Engineer: The target is the bacterial CRISPR-associated endoribonuclease Cas2.

Target sequence: MGERRWYLVSYDVRDPKRWRKVYERVKGNAERVQFSVFRMYCTKTDLEQLRFDLAKLMTSEDDLLVIHLCPGCARRVVDTSTKTSWDEERKRIEIL

Starting antibody Fv: VH: QVQLQESGPGLVKPSETLSLTCTVSGFLYEDDLLHWVRQAPGKGLEWLGVINLLELTQYNTPFTSRLTISVDTSKNQFSLKLSSVTAADTAVYYCARETVLPEYHWGQGTLVTVSS VL: EIVLTQSPDFQSVTPKEKVTITCRASQSVGTNLHWYQQKPDQSPKLLIKHASELLSGIPSRFSGSGSGTDFTLTINSLEAEDAATYYCQQDDDDPDTFGQGTKLEIK

Analyst: All structures and binding effects here are computed predictions, not measurements.

Engineer: Numbering each chain sequentially, the first step is heavy-chain E30R. What happens?

Analyst: It is predicted to bind worse. Heavy-chain E30, in CDR-H1, forms a salt bridge with target R32, hydrogen-bonds to target Y23 and lies against target F35. The arginine cannot be placed reliably, but repulsion from target R32 is a plausible cause. The starting design remains the template, our best so far.

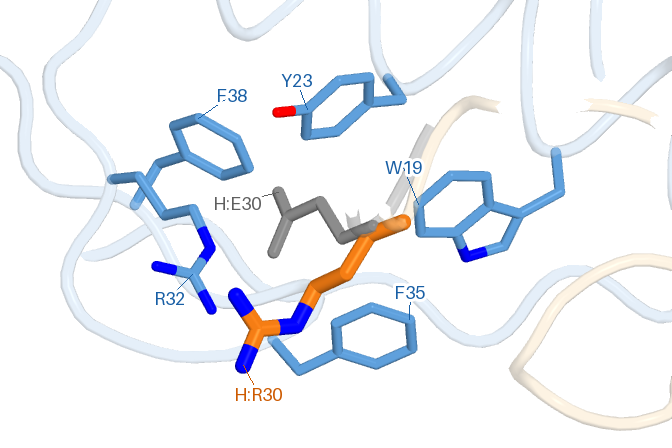
Heavy-chain E30R near target Y23, R32 and F35, with the old side chain gray, the new one orange and target residues blue. These views use one predicted model apiece and draw its polar contacts as dashes; the text goes by what most predictions agree on, which may be fewer bonds.

Engineer: What about heavy-chain L54Y with light-chain D91T and D94N?

Analyst: Predicted binding is essentially unchanged, so the template stays. Heavy-chain Y54 covers target W19 and F35 as the leucine does. Light-chain T91 gains a backbone hydrogen bond to target K17, while light-chain N94 trades a salt bridge with that lysine for a hydrogen bond to target D15. Target R20 switches its salt bridge from heavy-chain E98 to heavy-chain D31. These exchanges may cancel out.

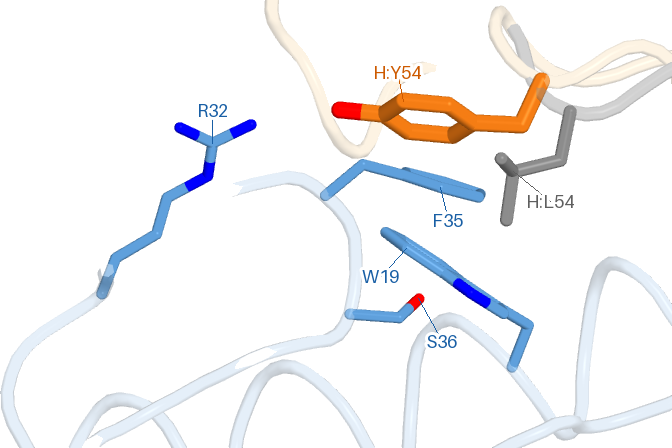
Heavy-chain L54Y beside target W19 and F35.

Engineer: And heavy-chain E30L, D31L and L33S together?

Analyst: A large predicted loss. In the template, heavy-chain E30 pairs with target R32, heavy-chain D31 makes a backbone hydrogen bond to target R20, and heavy-chain L33 rests on target P16 and R20. The replacements' positions are uncertain. Removing two acids and a hydrophobic contact probably hurts, though no single edit can be blamed.

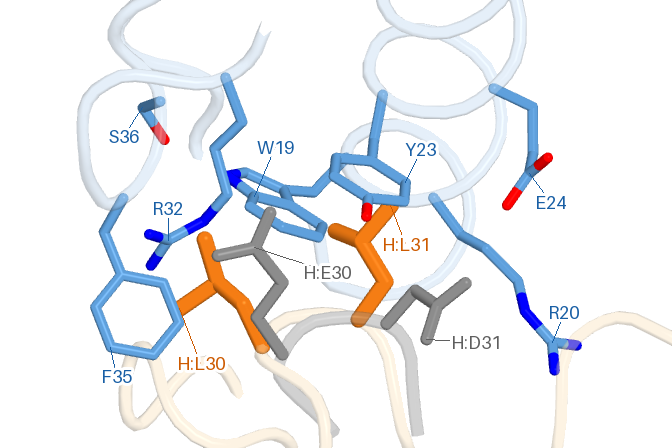
Heavy-chain D31L and E30L, overlaid on the template's pose, near target R20, Y23 and R32.

Engineer: How do heavy-chain L33Y and V100H fare?

Analyst: Predicted binding is sharply reduced. Heavy-chain L33 sits against target P16 and R20, and heavy-chain V100 against target E24. The larger rings may not fit, but neither is modelled clearly enough to tell.

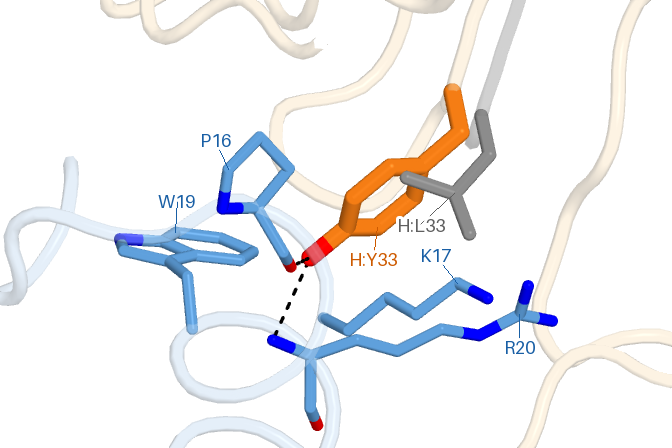
Heavy-chain L33Y with target P16, K17, W19 and R20.

Engineer: What does heavy-chain E98D do?

Analyst: It is predicted to bind better and becomes the template. This CDR-H3 acid keeps its salt bridge and backbone hydrogen bond to target R20 but no longer presses against it. Light-chain D91 and D94 also gain contact with target K17. Perhaps the shorter side chain lets the neighbouring loops settle better.

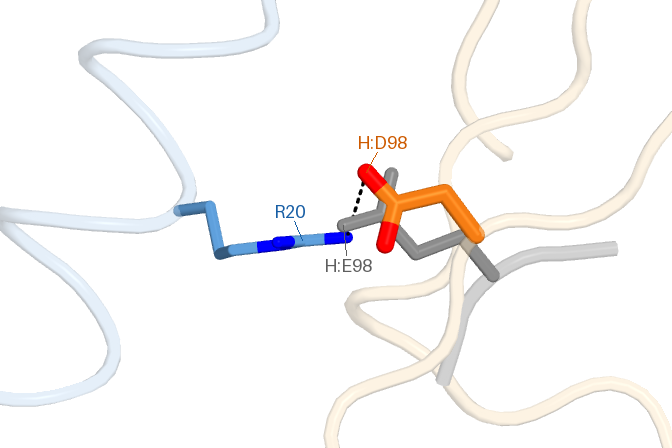
Heavy-chain E98D beside target R20.

Engineer: Next, heavy-chain P102Y with light-chain D94H?

Analyst: The pair is predicted to be damaging. Heavy-chain P102 has no stable target contact, and the tyrosine only grazes target R20. Light-chain H94 still leans on target K17 but loses the salt bridge, which may outweigh a new backbone hydrogen bond between heavy-chain T99 and target R20.

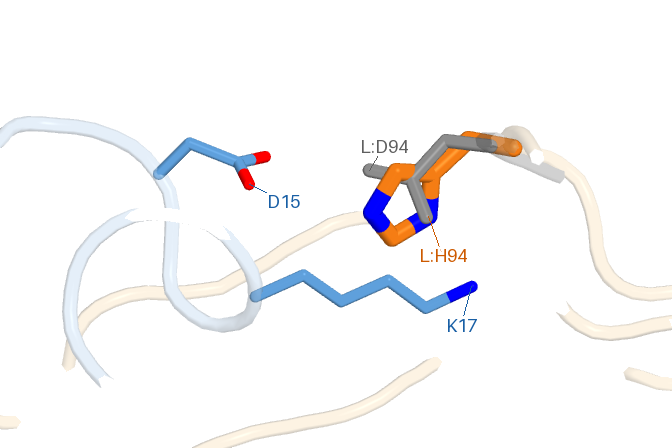
Light-chain D94H near target D15 and K17.

Engineer: What about heavy-chain V100A with light-chain P95E?

Analyst: A predicted gain, and both enter the template. Their own contacts explain little: the alanine, like the valine, brushes target E24 and now also R20, while the glutamate just reaches target K17. Elsewhere, heavy-chain D31 and L33 settle against target R20 and K17 respectively, and light-chain D94 moves its salt bridge from target K17 to R18. The benefit may be indirect.

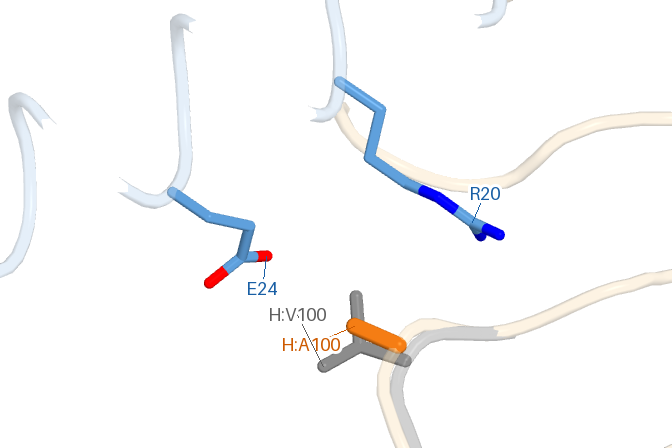
Heavy-chain V100A with target R20 and E24.

Engineer: And light-chain D94H alone, on this template?

Analyst: It is predicted to be tolerated, with no clear change, and is not kept. The aspartate pairs with target R18 but also lies against acidic target D15, whereas histidine only skims target D15 and K17. Losing an attraction and a repulsion together may balance out.

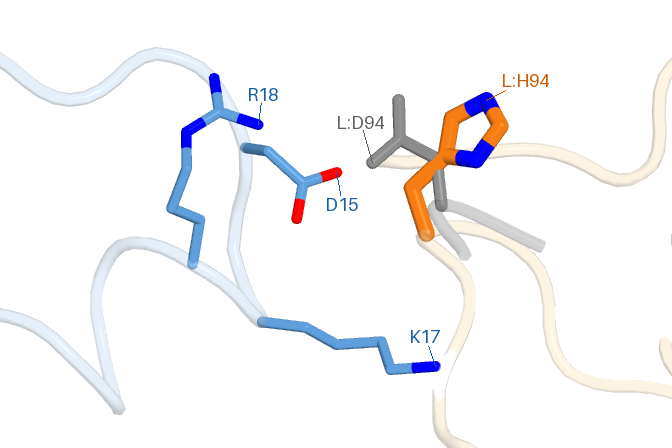
Light-chain D94H near target D15, K17 and R18.

Engineer: How about heavy-chain E30D and T99I with light-chain D96L?

Analyst: That variant is predicted to bind far worse. Heavy-chain E30 and light-chain D96 form salt bridges with target R32 and K17 respectively, while heavy-chain T99 hardly meets target R20. None of the new side chains has a dependable position, but shortening one acid and removing the other could weaken both anchors.

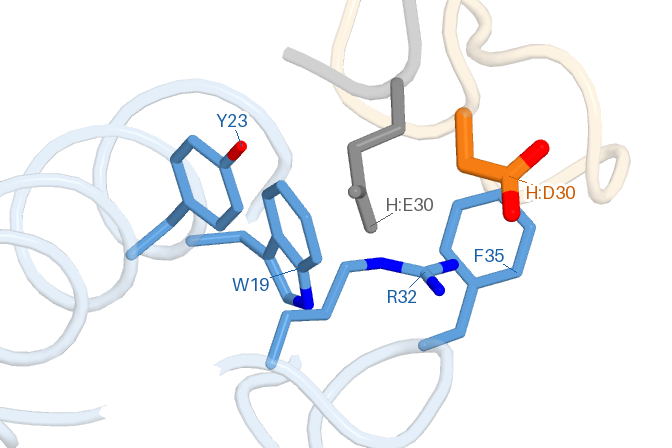
Heavy-chain E30D, overlaid on the template's pose, near target W19, Y23, R32 and F35.

Engineer: What happens with heavy-chain D98E?

Analyst: Predicted binding is reduced. Glutamate keeps the same bonds to target R20 and presses against it again, while heavy-chain D31 loses its packing there. The shorter acid is thus favored in two backgrounds, possibly because it leaves room around the arginine.

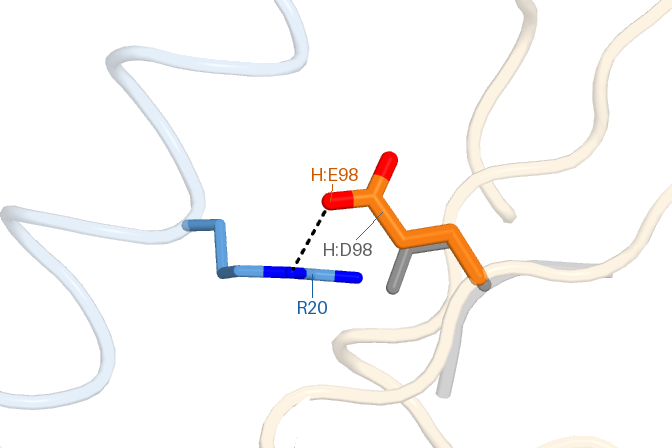
Heavy-chain D98E beside target R20.

Engineer: And heavy-chain L33Y with light-chain D94E and D96G?

Analyst: This step is predicted to be severely damaging, and the new residues cannot be located with confidence. Heavy-chain L33 nestles among target P16, K17 and R20, where tyrosine may be too bulky. Light-chain E94 retains the charge that pairs with target R18, but glycine cannot replace light-chain D96's salt bridge to target K17.

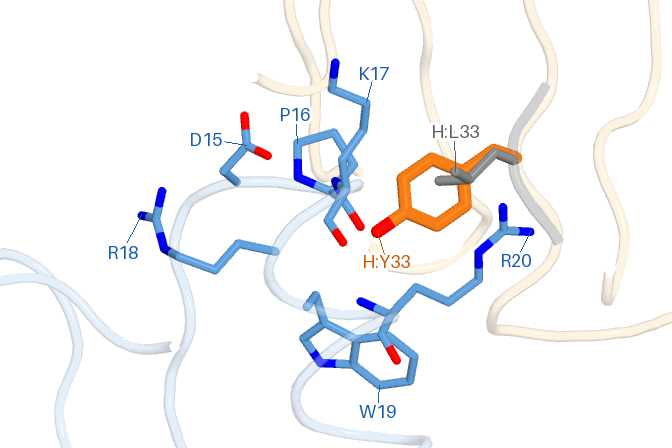
Heavy-chain L33Y, overlaid on the template's pose, near target P16, K17 and R20.

Engineer: What about heavy-chain P102Y with light-chain D91I and D94E?

Analyst: Predicted binding is improved, and all three join the template. Unlike the proline, heavy-chain Y102 lies against target R20 and E24 and hydrogen-bonds to the latter. Light-chain I91 keeps the backbone hydrogen bond to target K17. Light-chain E94 keeps the salt bridge to target R18, though near acidic target D15 and E61. Heavy-chain D31 loses its backbone bond to target R20. The tyrosine is a plausible contributor, but it is not isolated, and its earlier pairing with light-chain D94H suggests that context matters.

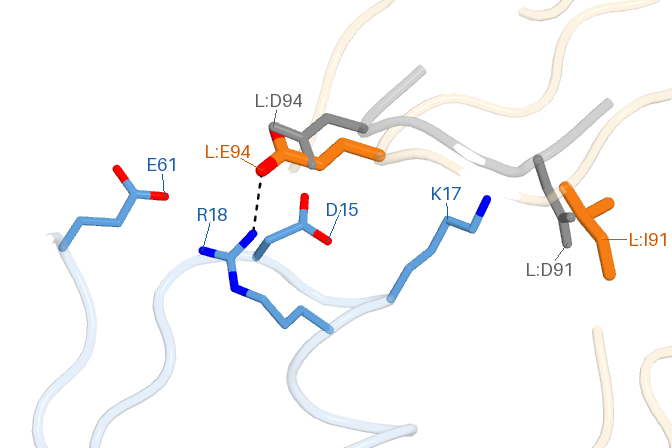
Light-chain D94E and D91I with target D15, K17, R18 and E61.

Engineer: Next, heavy-chain E30P and T99S?

Analyst: A predicted loss. Proline still meets target W19 and F35 but gives up target Y23 and the salt bridge to target R32. Serine loses the threonine's backbone hydrogen bond to target R20. Either could matter.

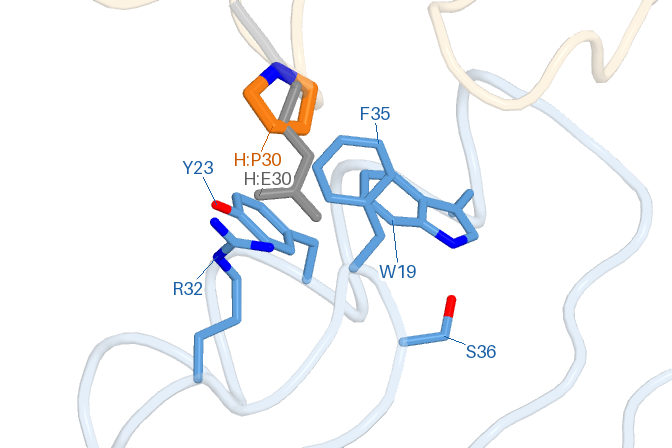
Heavy-chain E30P among target W19, Y23, R32 and F35.

Engineer: How do heavy-chain E30D and Y102D fare with light-chain E94R?

Analyst: They are predicted to bind worse. Heavy-chain D30 keeps its salt bridge but no longer lies against target W19 or R32. Heavy-chain D102 pairs with target R20, at the cost of the ring's packing and its hydrogen bond to target E24. Light-chain R94 pairs with target D15 and E61 but approaches positive target R18. New salt bridges apparently do not repay these losses.

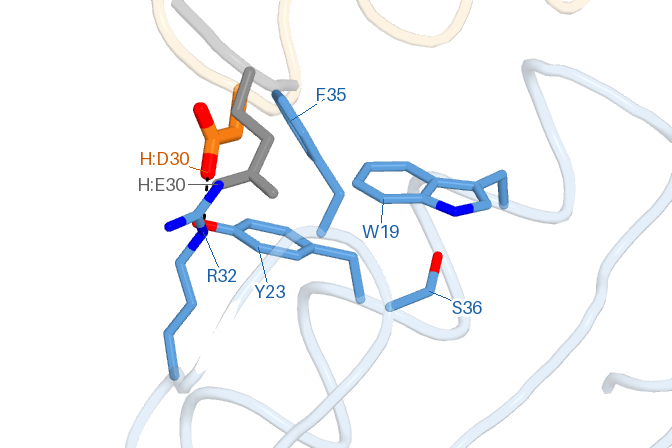
Heavy-chain E30D beside target W19, Y23, R32 and F35.

Engineer: And heavy-chain D31G and D98E with light-chain N32D?

Analyst: Predicted binding is reduced. Glycine makes a backbone hydrogen bond to target R20 but loses the aspartate's packing against target R20 and Y23. Heavy-chain E98 again presses on that arginine, while heavy-chain Y102 loses its packing there and its hydrogen bond to target E24, consistent with crowding. Light-chain position 32 makes no lasting target contact either way.

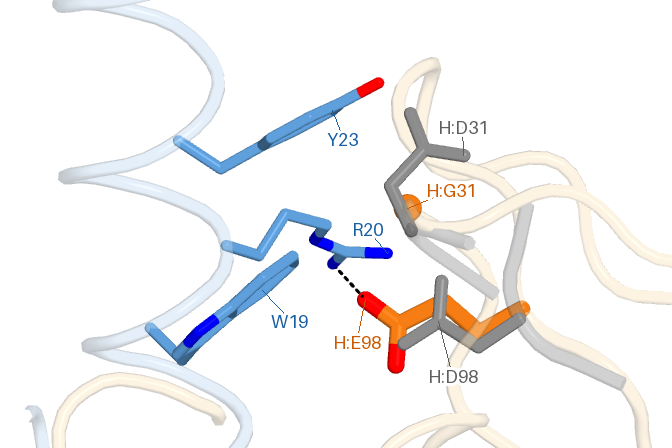
Heavy-chain D31G and D98E near target W19, R20 and Y23.

Engineer: What does light-chain D96T do?

Analyst: It is predicted to bind far worse. The salt bridge to target K17 gives way to a glancing contact, and light-chain E95 loses its backbone hydrogen bond to the same lysine. As a lone edit, it points to this charge pair as an anchor, and may help explain the earlier predicted losses involving leucine and glycine here.

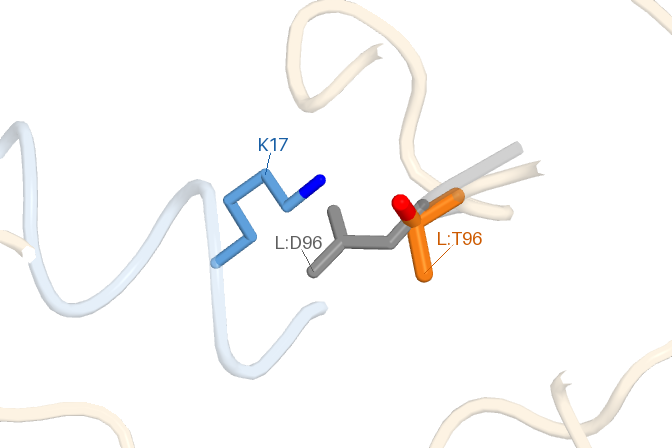
Light-chain D96T beside target K17.

Engineer: Which design is best overall?

Analyst: The template carrying heavy-chain E98D, V100A and P102Y with light-chain D91I, D94E and P95E. It is predicted to bind far better than the start, with a confidently modelled interface.

Its sequence: VH: QVQLQESGPGLVKPSETLSLTCTVSGFLYEDDLLHWVRQAPGKGLEWLGVINLLELTQYNTPFTSRLTISVDTSKNQFSLKLSSVTAADTAVYYCARDTALYEYHWGQGTLVTVSS VL: EIVLTQSPDFQSVTPKEKVTITCRASQSVGTNLHWYQQKPDQSPKLLIKHASELLSGIPSRFSGSGSGTDFTLTINSLEAEDAATYYCQQIDDEEDTFGQGTKLEIK

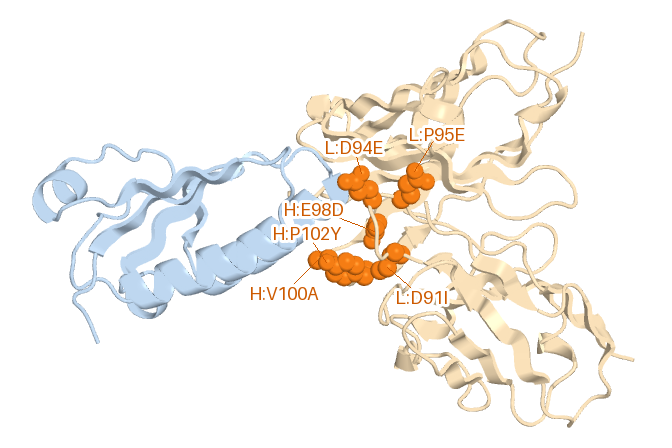
The whole complex, with the target pale blue, the binder pale orange and side chains that differ from the start as orange spheres.

Engineer: So what does this target want from a binder?

Analyst: The predictions favor well-fitted acids facing its basic residues: light-chain D96 for target K17, the short heavy-chain D98 for target R20, and the longer heavy-chain E30 for target R32 and the aromatics nearby. They also favor leucine at heavy-chain 33 against target P16 and, alongside light-chain I91 and E94, tyrosine at heavy-chain 102 against target R20 and E24. Heavy-chain 54 appears to accept leucine or tyrosine over target W19 and F35, and light-chain 94, amid mixed charges, has some latitude.

They argue against removing the acid at light-chain 96, reversing the charge at heavy-chain 30 or lengthening heavy-chain 98. Tyrosine at heavy-chain 33 also looks risky, though that evidence comes only from combined edits.